Designing a nanobody against a head-tail adaptor protein

The starting design is a nanobody that sits with all three of its binding loops against a bacterial head-tail adaptor protein, or possibly one domain of it. All structures and binding effects described here are computed, and none has been measured.

Target sequence: MALAAGTLRETVLIEQQQETRNALGETTVAWVPFATRRASVESISYQEQERRKQIGGTGTFVVRCRFVDGITGKMRVKWSSRSDRLLYIASVVERGHRDEHELTCDEKAT

Starting nanobody: QVQLVESGGGSVQAGGSLRLSCAASGKIDDFDFMGWFRQAPGKEREGVAALNTILGSTYYADSVKGRFTVSLDNAKNTVYLQMNSLKPEDTALYYCAAVRRYIYNPLSPSLMDYWGQGTQVTVSA

Structure prediction before any mutation:
Amino acid sequence: MALAAGTLRETVLIEQQQETRNALGETTVAWVPFATRRASVESISYQEQERRKQIGGTGTFVVRCRFVDGITGKMRVKWSSRSDRLLYIASVVERGHRDEHELTCDEKAT
Amino acid sequence: QVQLVESGGGSVQAGGSLRLSCAASGKIDDFDFMGWFRQAPGKEREGVAALNTILGSTYYADSVKGRFTVSLDNAKNTVYLQMNSLKPEDTALYYCAAVRRYIYNPLSPSLMDYWGQGTQVTVSA
């Protein structure tokens, strides 16, 4: 199914890790912006989580957005329209030819 | 294919106002940033005002802060530049531009990927 504009009601910031060195020469990792997108964000039911992969803790979400050149599974989704909740990308699936991305994400337990 | 079309330029006296429009042929929320740039004769192109089309944050050159306002109308797929209290030094060819990635300096012309043809703004003393 093609991604309809009316279903992209959420605002997300896709972030990537960037290594830097502090004054002590230690490598630190910060999350920095990679892209902004409108998206749909849907939680996955318990039954669907079992079908996709084993249960390992927190909730699983599917984030759908327009194509994001260069996105990887090492990135995370900041759900800006929902209290900046953090969803860590587990898989990246391209739908169509450079049309859409479907991101399976996990929200870590606190 | 993306096309950006500017309109609203013209001649005004100092102290006057103009409103520029930039119509995008594609959806503007496919761009991370859109903004306005200008080039006066004999000068380099410079950033004037920009916004993140998704997050809504805005950016202004110091020379225009408090006088210019950039805004977005998603329903009309259009970005606006409201220019108030115009000065002769605002005279320039104004361009609309856009990019499909996050950039740290949305007022940098070199970071933009898509450009309109420009619209002339002339401010008389």

Residues are numbered sequentially along each chain, not by an antibody scheme, and every substitution is in the binder. In CDR1, Asp32 hydrogen-bonds to target Thr36 and forms a salt bridge with target Arg37, while Lys27 lies near the like charge of target Arg66. In CDR2, Ile54 and Leu55 rest against target Thr36. In CDR3, Tyr102 and Tyr104 meet target Pro33, and Tyr102 pairs its backbone with that of target Phe34.

1. Leu55 rests on target Thr36, and Tyr104 on target Pro33. Would Leu55Ile with Tyr104Ser change how the binder binds? Yes, it is predicted to bind more weakly than the starting design. No reliable pose emerges. Serine gives up the ring that covered the proline, though the altered branching at 55 may also matter.

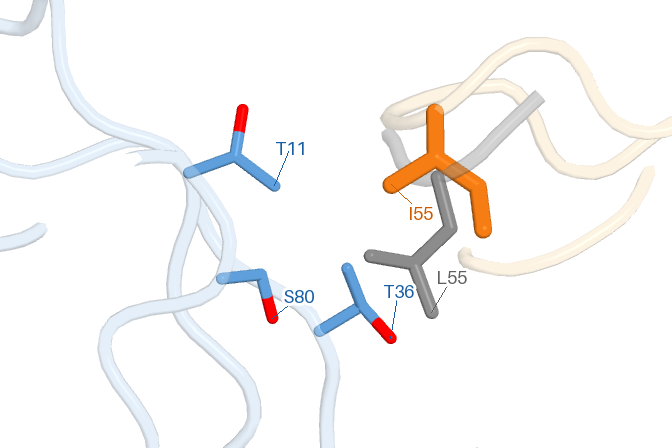
Leu55Ile near target Thr11, Thr36 and Ser80, with the old side chain gray, the new one orange and the target's residues blue. Here and below, any dashes link polar atoms that lie close in one sampled model; the text follows the consensus of the predictions, so the two can differ.

2. Asn52 only grazes target Thr36, while Tyr104 leans on target Pro33. Can you tell whether Asn52Tyr with Tyr104Pro damages the interface? Yes, predicted binding suffers, and the binder's placement is uncertain. Tyrosine may be too large at 52, or proline may bend CDR3 unfavorably.

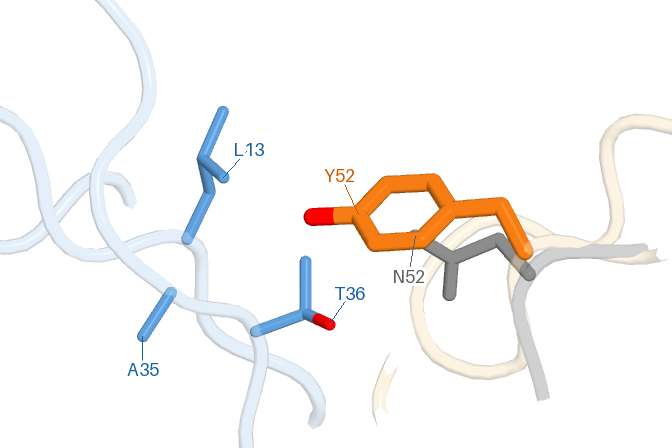
Asn52Tyr overlaid on the earlier pose, beside target Leu13, Ala35 and Thr36.

3. Asp32 bonds to target Thr36 and Arg37, and Tyr102 touches target Leu13, Pro33 and Phe34. Does Asp32Gln with Tyr102Trp reduce the binder's hold? Yes, the modelled hold is reduced, with no trustworthy pose. Glutamine cannot supply the charge for the salt bridge, and tryptophan may crowd its site.

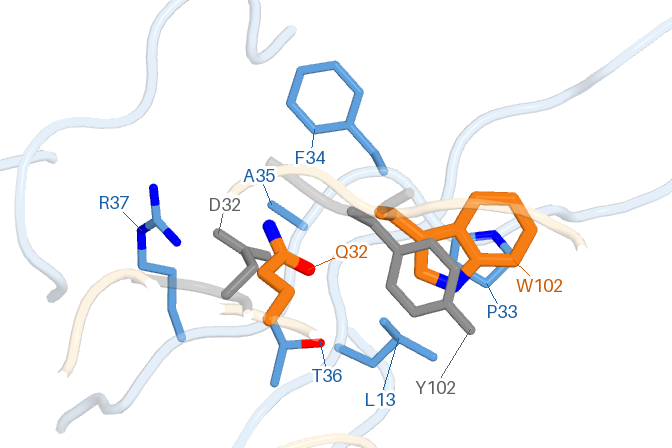
Asp32Gln and Tyr102Trp with target Leu13 and Pro33 through Arg37.

4. In CDR3, Arg100 brushes target Arg37 and Arg101 brushes target Phe34. What does Arg100Ile with Arg101Leu do to binding? It greatly strengthens predicted binding, making this the best design so far. Ile100 makes a backbone hydrogen bond to target Arg37, and Leu101 settles against target Phe34. Binder Asp30 gains contacts with target Arg37 and Arg66, and Asn52 hydrogen-bonds to target Thr36. Shedding two positive charges probably eases the approach to an arginine-rich surface, while leucine suits the aromatic ring.

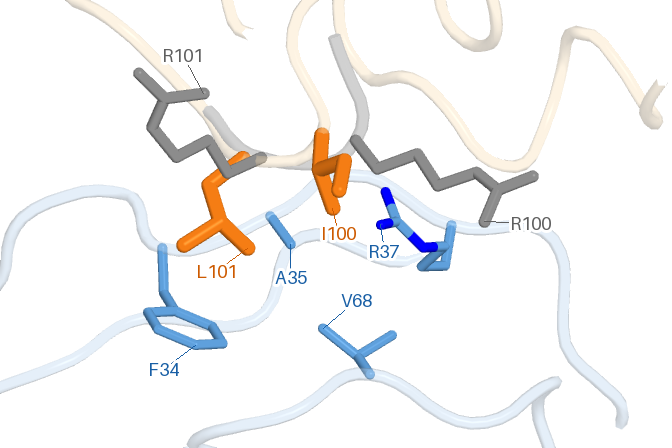
Arg100Ile and Arg101Leu with target Phe34, Ala35, Arg37 and Val68.

5. Leu55 lies against target Thr36, and Tyr102 against target Pro33 and Phe34. Would Leu55Asn with Tyr102Asp bind any differently from the best design so far? Yes, far more weakly in the prediction, which finds no dependable pose. Both substitutions put small polar groups where larger side chains covered the target, probably sacrificing nonpolar contact.

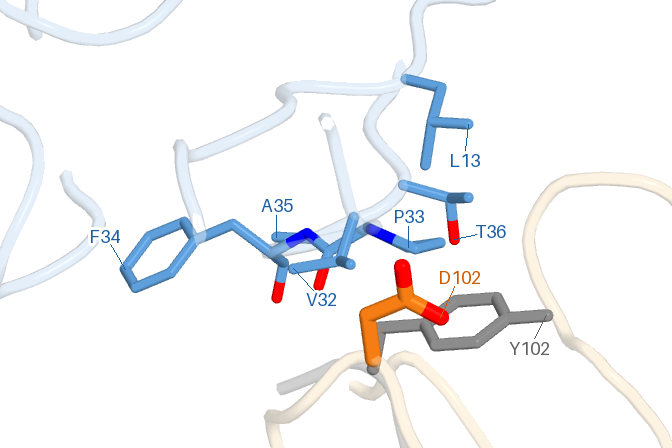
Tyr102Asp overlaid on the earlier pose, with target Leu13 and Val32 through Thr36.

6. Ile54 touches target Thr11, Thr36 and Arg37, and Leu101 touches target Phe34. Does Ile54Val with Leu101Arg harm the interface? Yes, computed binding suffers badly. Val54 meets target Thr36, Arg37 and Arg38, and Arg101 still reaches Phe34, but binder Asp29 loses a salt bridge with target Arg66. The restored positive charge is a plausible cause, though the smaller valine may contribute.

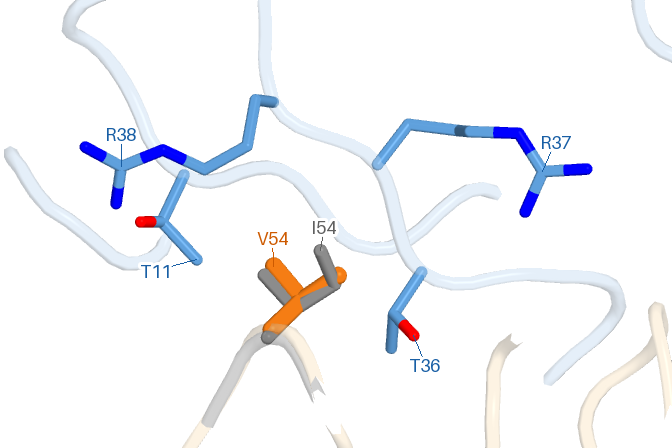
Ile54Val with target Thr11, Thr36, Arg37 and Arg38.

7. Asp29 pairs with target Arg66, while Asp32 contacts target Ala35, Thr36 and Arg37. Does Asp29Gly with Asp32Asn loosen the hold? Yes, the predicted hold is much reduced, and the pose is unresolved. Both carboxylates disappear, so two salt bridges to the target's arginines can no longer form.

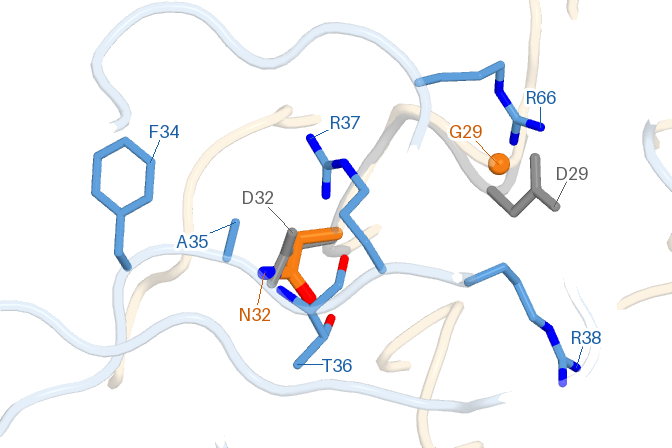
Asp29Gly and Asp32Asn overlaid on the earlier pose, with target Phe34 through Arg38 and Arg66.

8. Ile100 has a backbone hydrogen bond to target Arg37, whereas Asn105 has no lasting target contact. What does Ile100Pro with Asn105Glu do? It sharply weakens predicted binding and leaves the placement in doubt. Proline restricts the backbone and lacks an amide hydrogen, so it could disturb the loop where that bond forms.

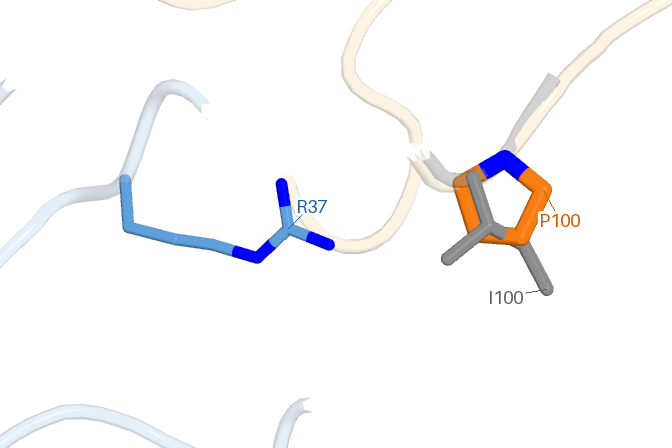
Ile100Pro overlaid on the earlier pose, beside target Arg37.

9. Lys27 rests against target Arg66, and Asn52 hydrogen-bonds to target Thr36. Would Lys27Arg with Asn52His alter binding? Yes, this variant is predicted to bind more strongly and becomes the best design so far. His52 keeps the hydrogen bond and also presses against Thr36. Arg27 stays on Arg66 despite their like charges, and binder Asp29 loses its salt bridge there. The added histidine contact may help, as may the ability of arginines to stack, but the two substitutions cannot be separated.

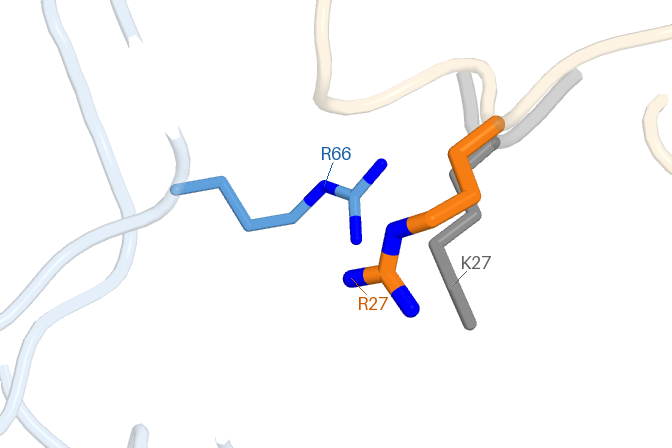
Lys27Arg beside target Arg66.

10. Asp30 now forms a salt bridge with target Arg66. It and Ile100 make backbone hydrogen bonds to target Arg37, and Tyr104 touches target Pro33. Do Asp30Tyr, Ile100Lys and Tyr104Asp damage the interface? Yes, modelled binding suffers greatly. Both backbone bonds survive and Tyr30 touches Arg66, but the salt bridge is gone and Asp104 has no steady contact. Removing an acid and adding a base near two arginines is probably unfavorable.

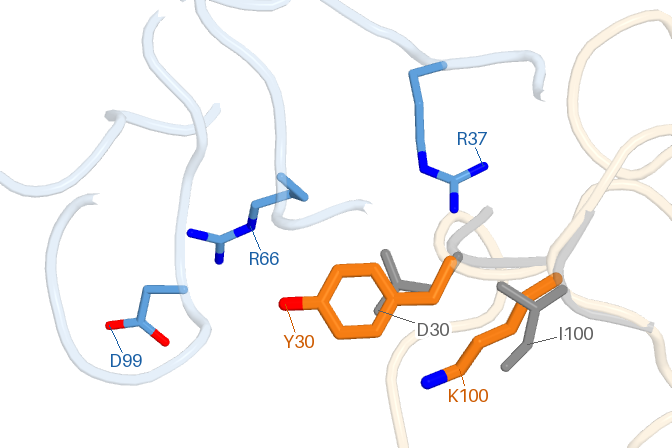
Asp30Tyr and Ile100Lys with target Arg37, Arg66 and Asp99.

11. Thr53 and Asn105 make no steady target contact, while Tyr102 touches target Pro33 and pairs backbones with target Phe34. Do Thr53Val, Tyr102Phe and Asn105Glu reduce the hold? No, the predicted hold becomes firmer, and all three are carried forward. Phe102 keeps the backbone bond and lies against both Pro33 and Phe34, while Val53 and Glu105 stay off the target. Binder Asp32 and His52 each lose a hydrogen bond to target Thr36. A fully nonpolar ring may suit this patch, although the other two could act indirectly. Glu105 is evidently tolerated here, which points toward proline as the problem in variant 8.

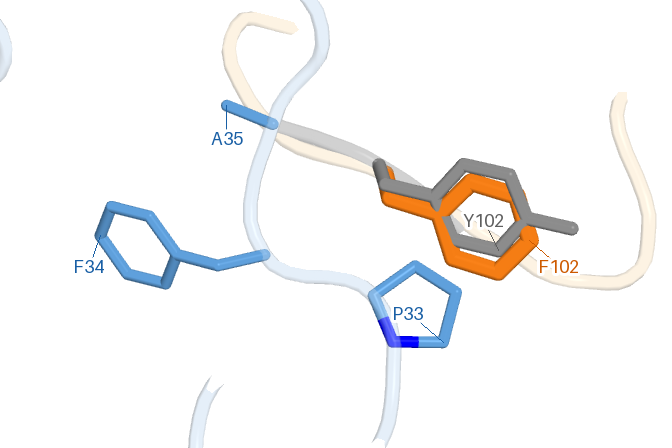
Tyr102Phe with target Pro33, Phe34 and Ala35.

12. Leu55 touches target Thr36, and the Ile100 backbone bonds to target Arg37. What does Leu55Phe with Ile100Arg do to binding? It weakens predicted binding. Phe55 reaches target Thr11 as well as Thr36, and binder Asp32 and His52 regain their hydrogen bonds to Thr36. Arg100 keeps the backbone bond but brings its charge close to Arg37, and that repulsion may outweigh the extra contacts.

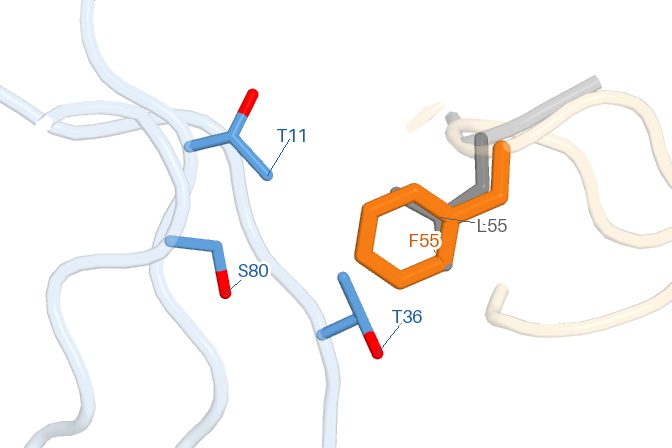
Leu55Phe with target Thr11, Thr36 and Ser80.

13. Phe31 skims target Arg37, and Ile54 spans target Thr36, Arg37 and Arg38. Would Phe31Ile with Ile54Asp make a difference? Yes, binding is expected to be far weaker, with no convincing pose. Even near arginines, aspartate may be a poor replacement for a closely fitted hydrocarbon. Losing the ring at 31 could also unsettle CDR1.

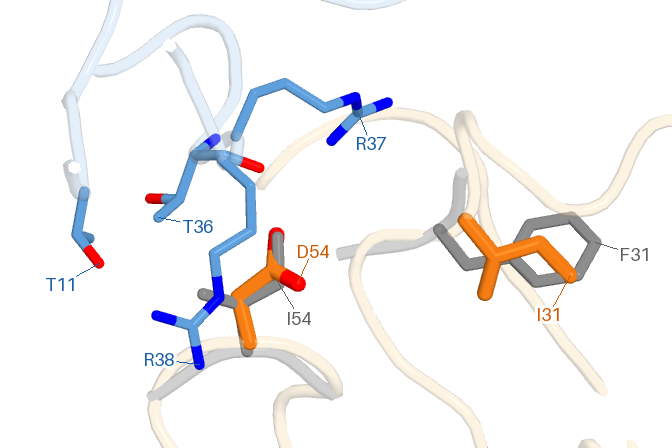
Phe31Ile and Ile54Asp overlaid on the earlier pose, with target Thr11, Thr36, Arg37 and Arg38.

14. His52 sits against target Thr36, and Ile100 bonds to target Arg37 through its backbone. Would you expect His52Tyr with Ile100Thr to hurt the interface? Yes, predicted binding falls steeply, and the binder adopts a different pose. Tyr52 now touches target Pro33 and hydrogen-bonds to its backbone, while Thr100 has no stable contact. As in variant 2, tyrosine may be too big for the original site.

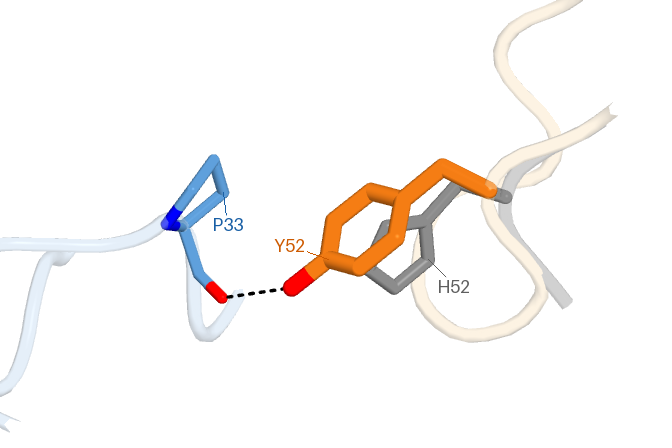
His52Tyr near target Pro33, with the two designs superimposed.

15. Asp32 touches target Ala35, bonds to the Thr36 backbone and pairs with Arg37, while Phe102 covers target Pro33 and Phe34. Does Asp32Glu with Phe102Leu lessen the hold? Yes, the computed hold is much reduced, and no pose can be trusted. Charge and nonpolar character are both preserved, which suggests that aspartate's short reach, the flat ring or both matter.

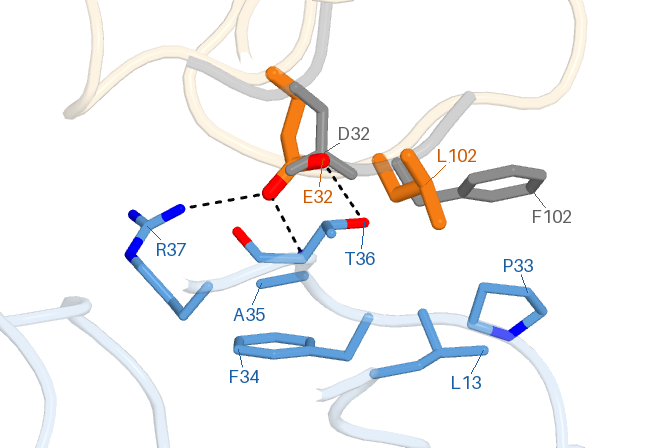
Asp32Glu and Phe102Leu with target Leu13 and Pro33 through Arg37.

16. Arg27 lies on target Arg66, Asp29 grazes target Arg37, and Leu55 touches target Thr36. What do Arg27Lys, Asp29Tyr and Leu55Ala do? They greatly weaken predicted binding, leaving the pose uncertain. Lysine was compatible with earlier poses, so the lost acid at 29 and the shortened side chain at 55 are the likelier causes.

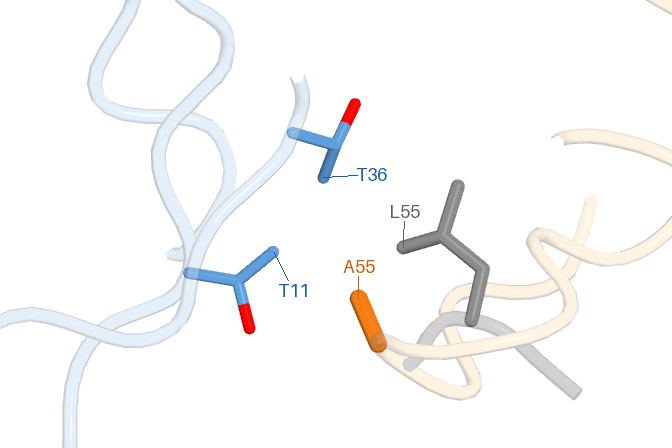
Leu55Ala with target Thr11 and Thr36.

17. Asp30 pairs with target Arg66 and, like Ile100, makes a backbone bond to target Arg37. Would Asp30Trp with Ile100Asp change binding? Yes, the variant is predicted to bind far more weakly. Trp30 lies against Arg66 and shifts its backbone bond there, but the salt bridge is lost and binder Arg27 leaves Arg66. Asp100 keeps its backbone bond, and binder Asp32 and His52 regain hydrogen bonds to target Thr36. An acid at 100 apparently cannot make up for losing both Asp30 and the isoleucine.

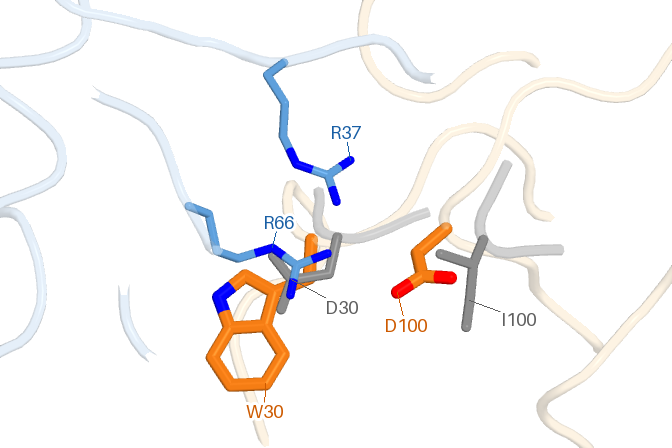
Asp30Trp and Ile100Asp with target Arg37 and Arg66.

18. Ile54 fits against target Thr36, Arg37 and Arg38, and Leu101 against target Phe34. Does Ile54Trp with Leu101Ile damage the interface? Yes, predicted binding suffers severely, with no settled pose. Both side chains remain hydrophobic, so shape is the likely issue: tryptophan is much bulkier, and isoleucine branches closer to the backbone than leucine.

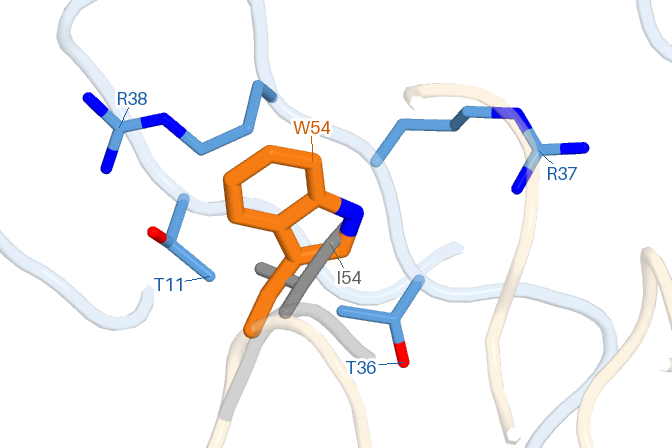
Ile54Trp with target Thr11, Thr36, Arg37 and Arg38.

19. Asp32 engages target Ala35, Thr36 and Arg37, and Ile54 covers target Thr36 through Arg38. Does Asp32Ile with Ile54Glu reduce the hold? Yes, the modelled hold is greatly reduced. The binder moves to another pose, where neither new residue keeps contact with the target. The acidic and nonpolar roles have traded places, and the two sites do not seem interchangeable.

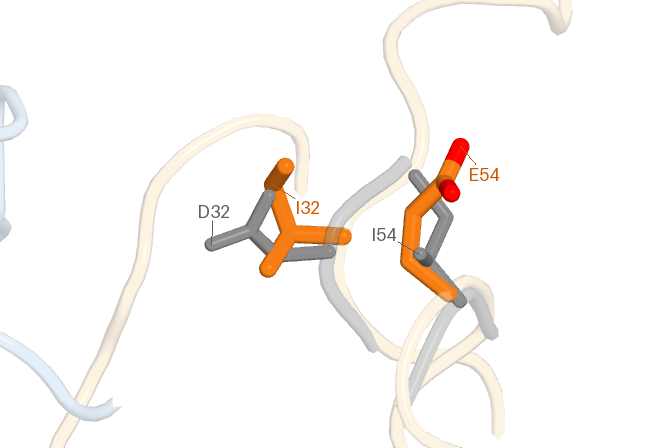
Asp32Ile and Ile54Glu with the two designs superimposed and no target residue near enough to draw.

The best design overall is variant 11, which carries Lys27Arg, Asn52His, Thr53Val, Arg100Ile, Arg101Leu, Tyr102Phe and Asn105Glu. Its predicted binding is far better than the starting design's, and its interface is modelled with confidence.

Final nanobody: QVQLVESGGGSVQAGGSLRLSCAASGRIDDFDFMGWFRQAPGKEREGVAALHVILGSTYYADSVKGRFTVSLDNAKNTVYLQMNSLKPEDTALYYCAAVILFIYEPLSPSLMDYWGQGTQVTVSA

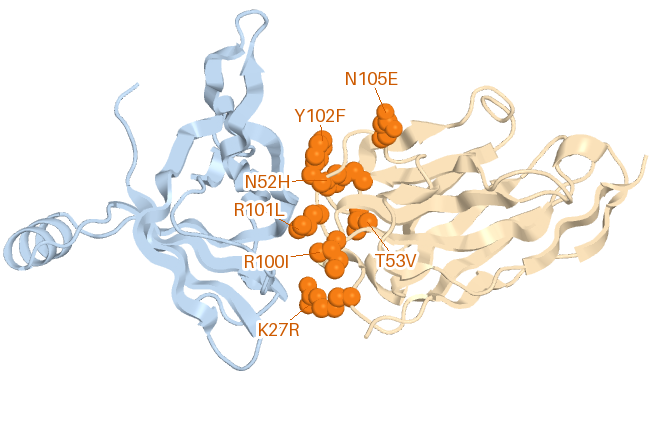
The final complex, with the target pale blue, the binder pale orange and the side chains that differ from the start as orange spheres.

The predictions favor a binder that follows the target strand from Pro33 to Arg38 and reaches Arg66. Every variant changes several residues, so preferences at single positions remain inferences. At the charged end, they favor aspartates at binder positions 30 and 32, paired with target Arg66 and Arg37 respectively, with Arg27 accommodated beside Arg66. In the middle, they favor His52, Ile54 and Leu55, medium-sized side chains gathered around target Thr36. In CDR3, they favor nonpolar Ile100 with its backbone bond to target Arg37, Leu101 against target Phe34, and a phenylalanine ring at 102 over Pro33 and Phe34, supported by backbone pairing.

The predictions discourage positive charge at binder positions 100 and 101, replacing the CDR1 aspartates or Tyr104, tyrosine at 52, and acidic or very bulky residues at 54. Extra hydrogen bonds to target Thr36 do not ensure a better result, and matching charge and shape at each site appears to count for more.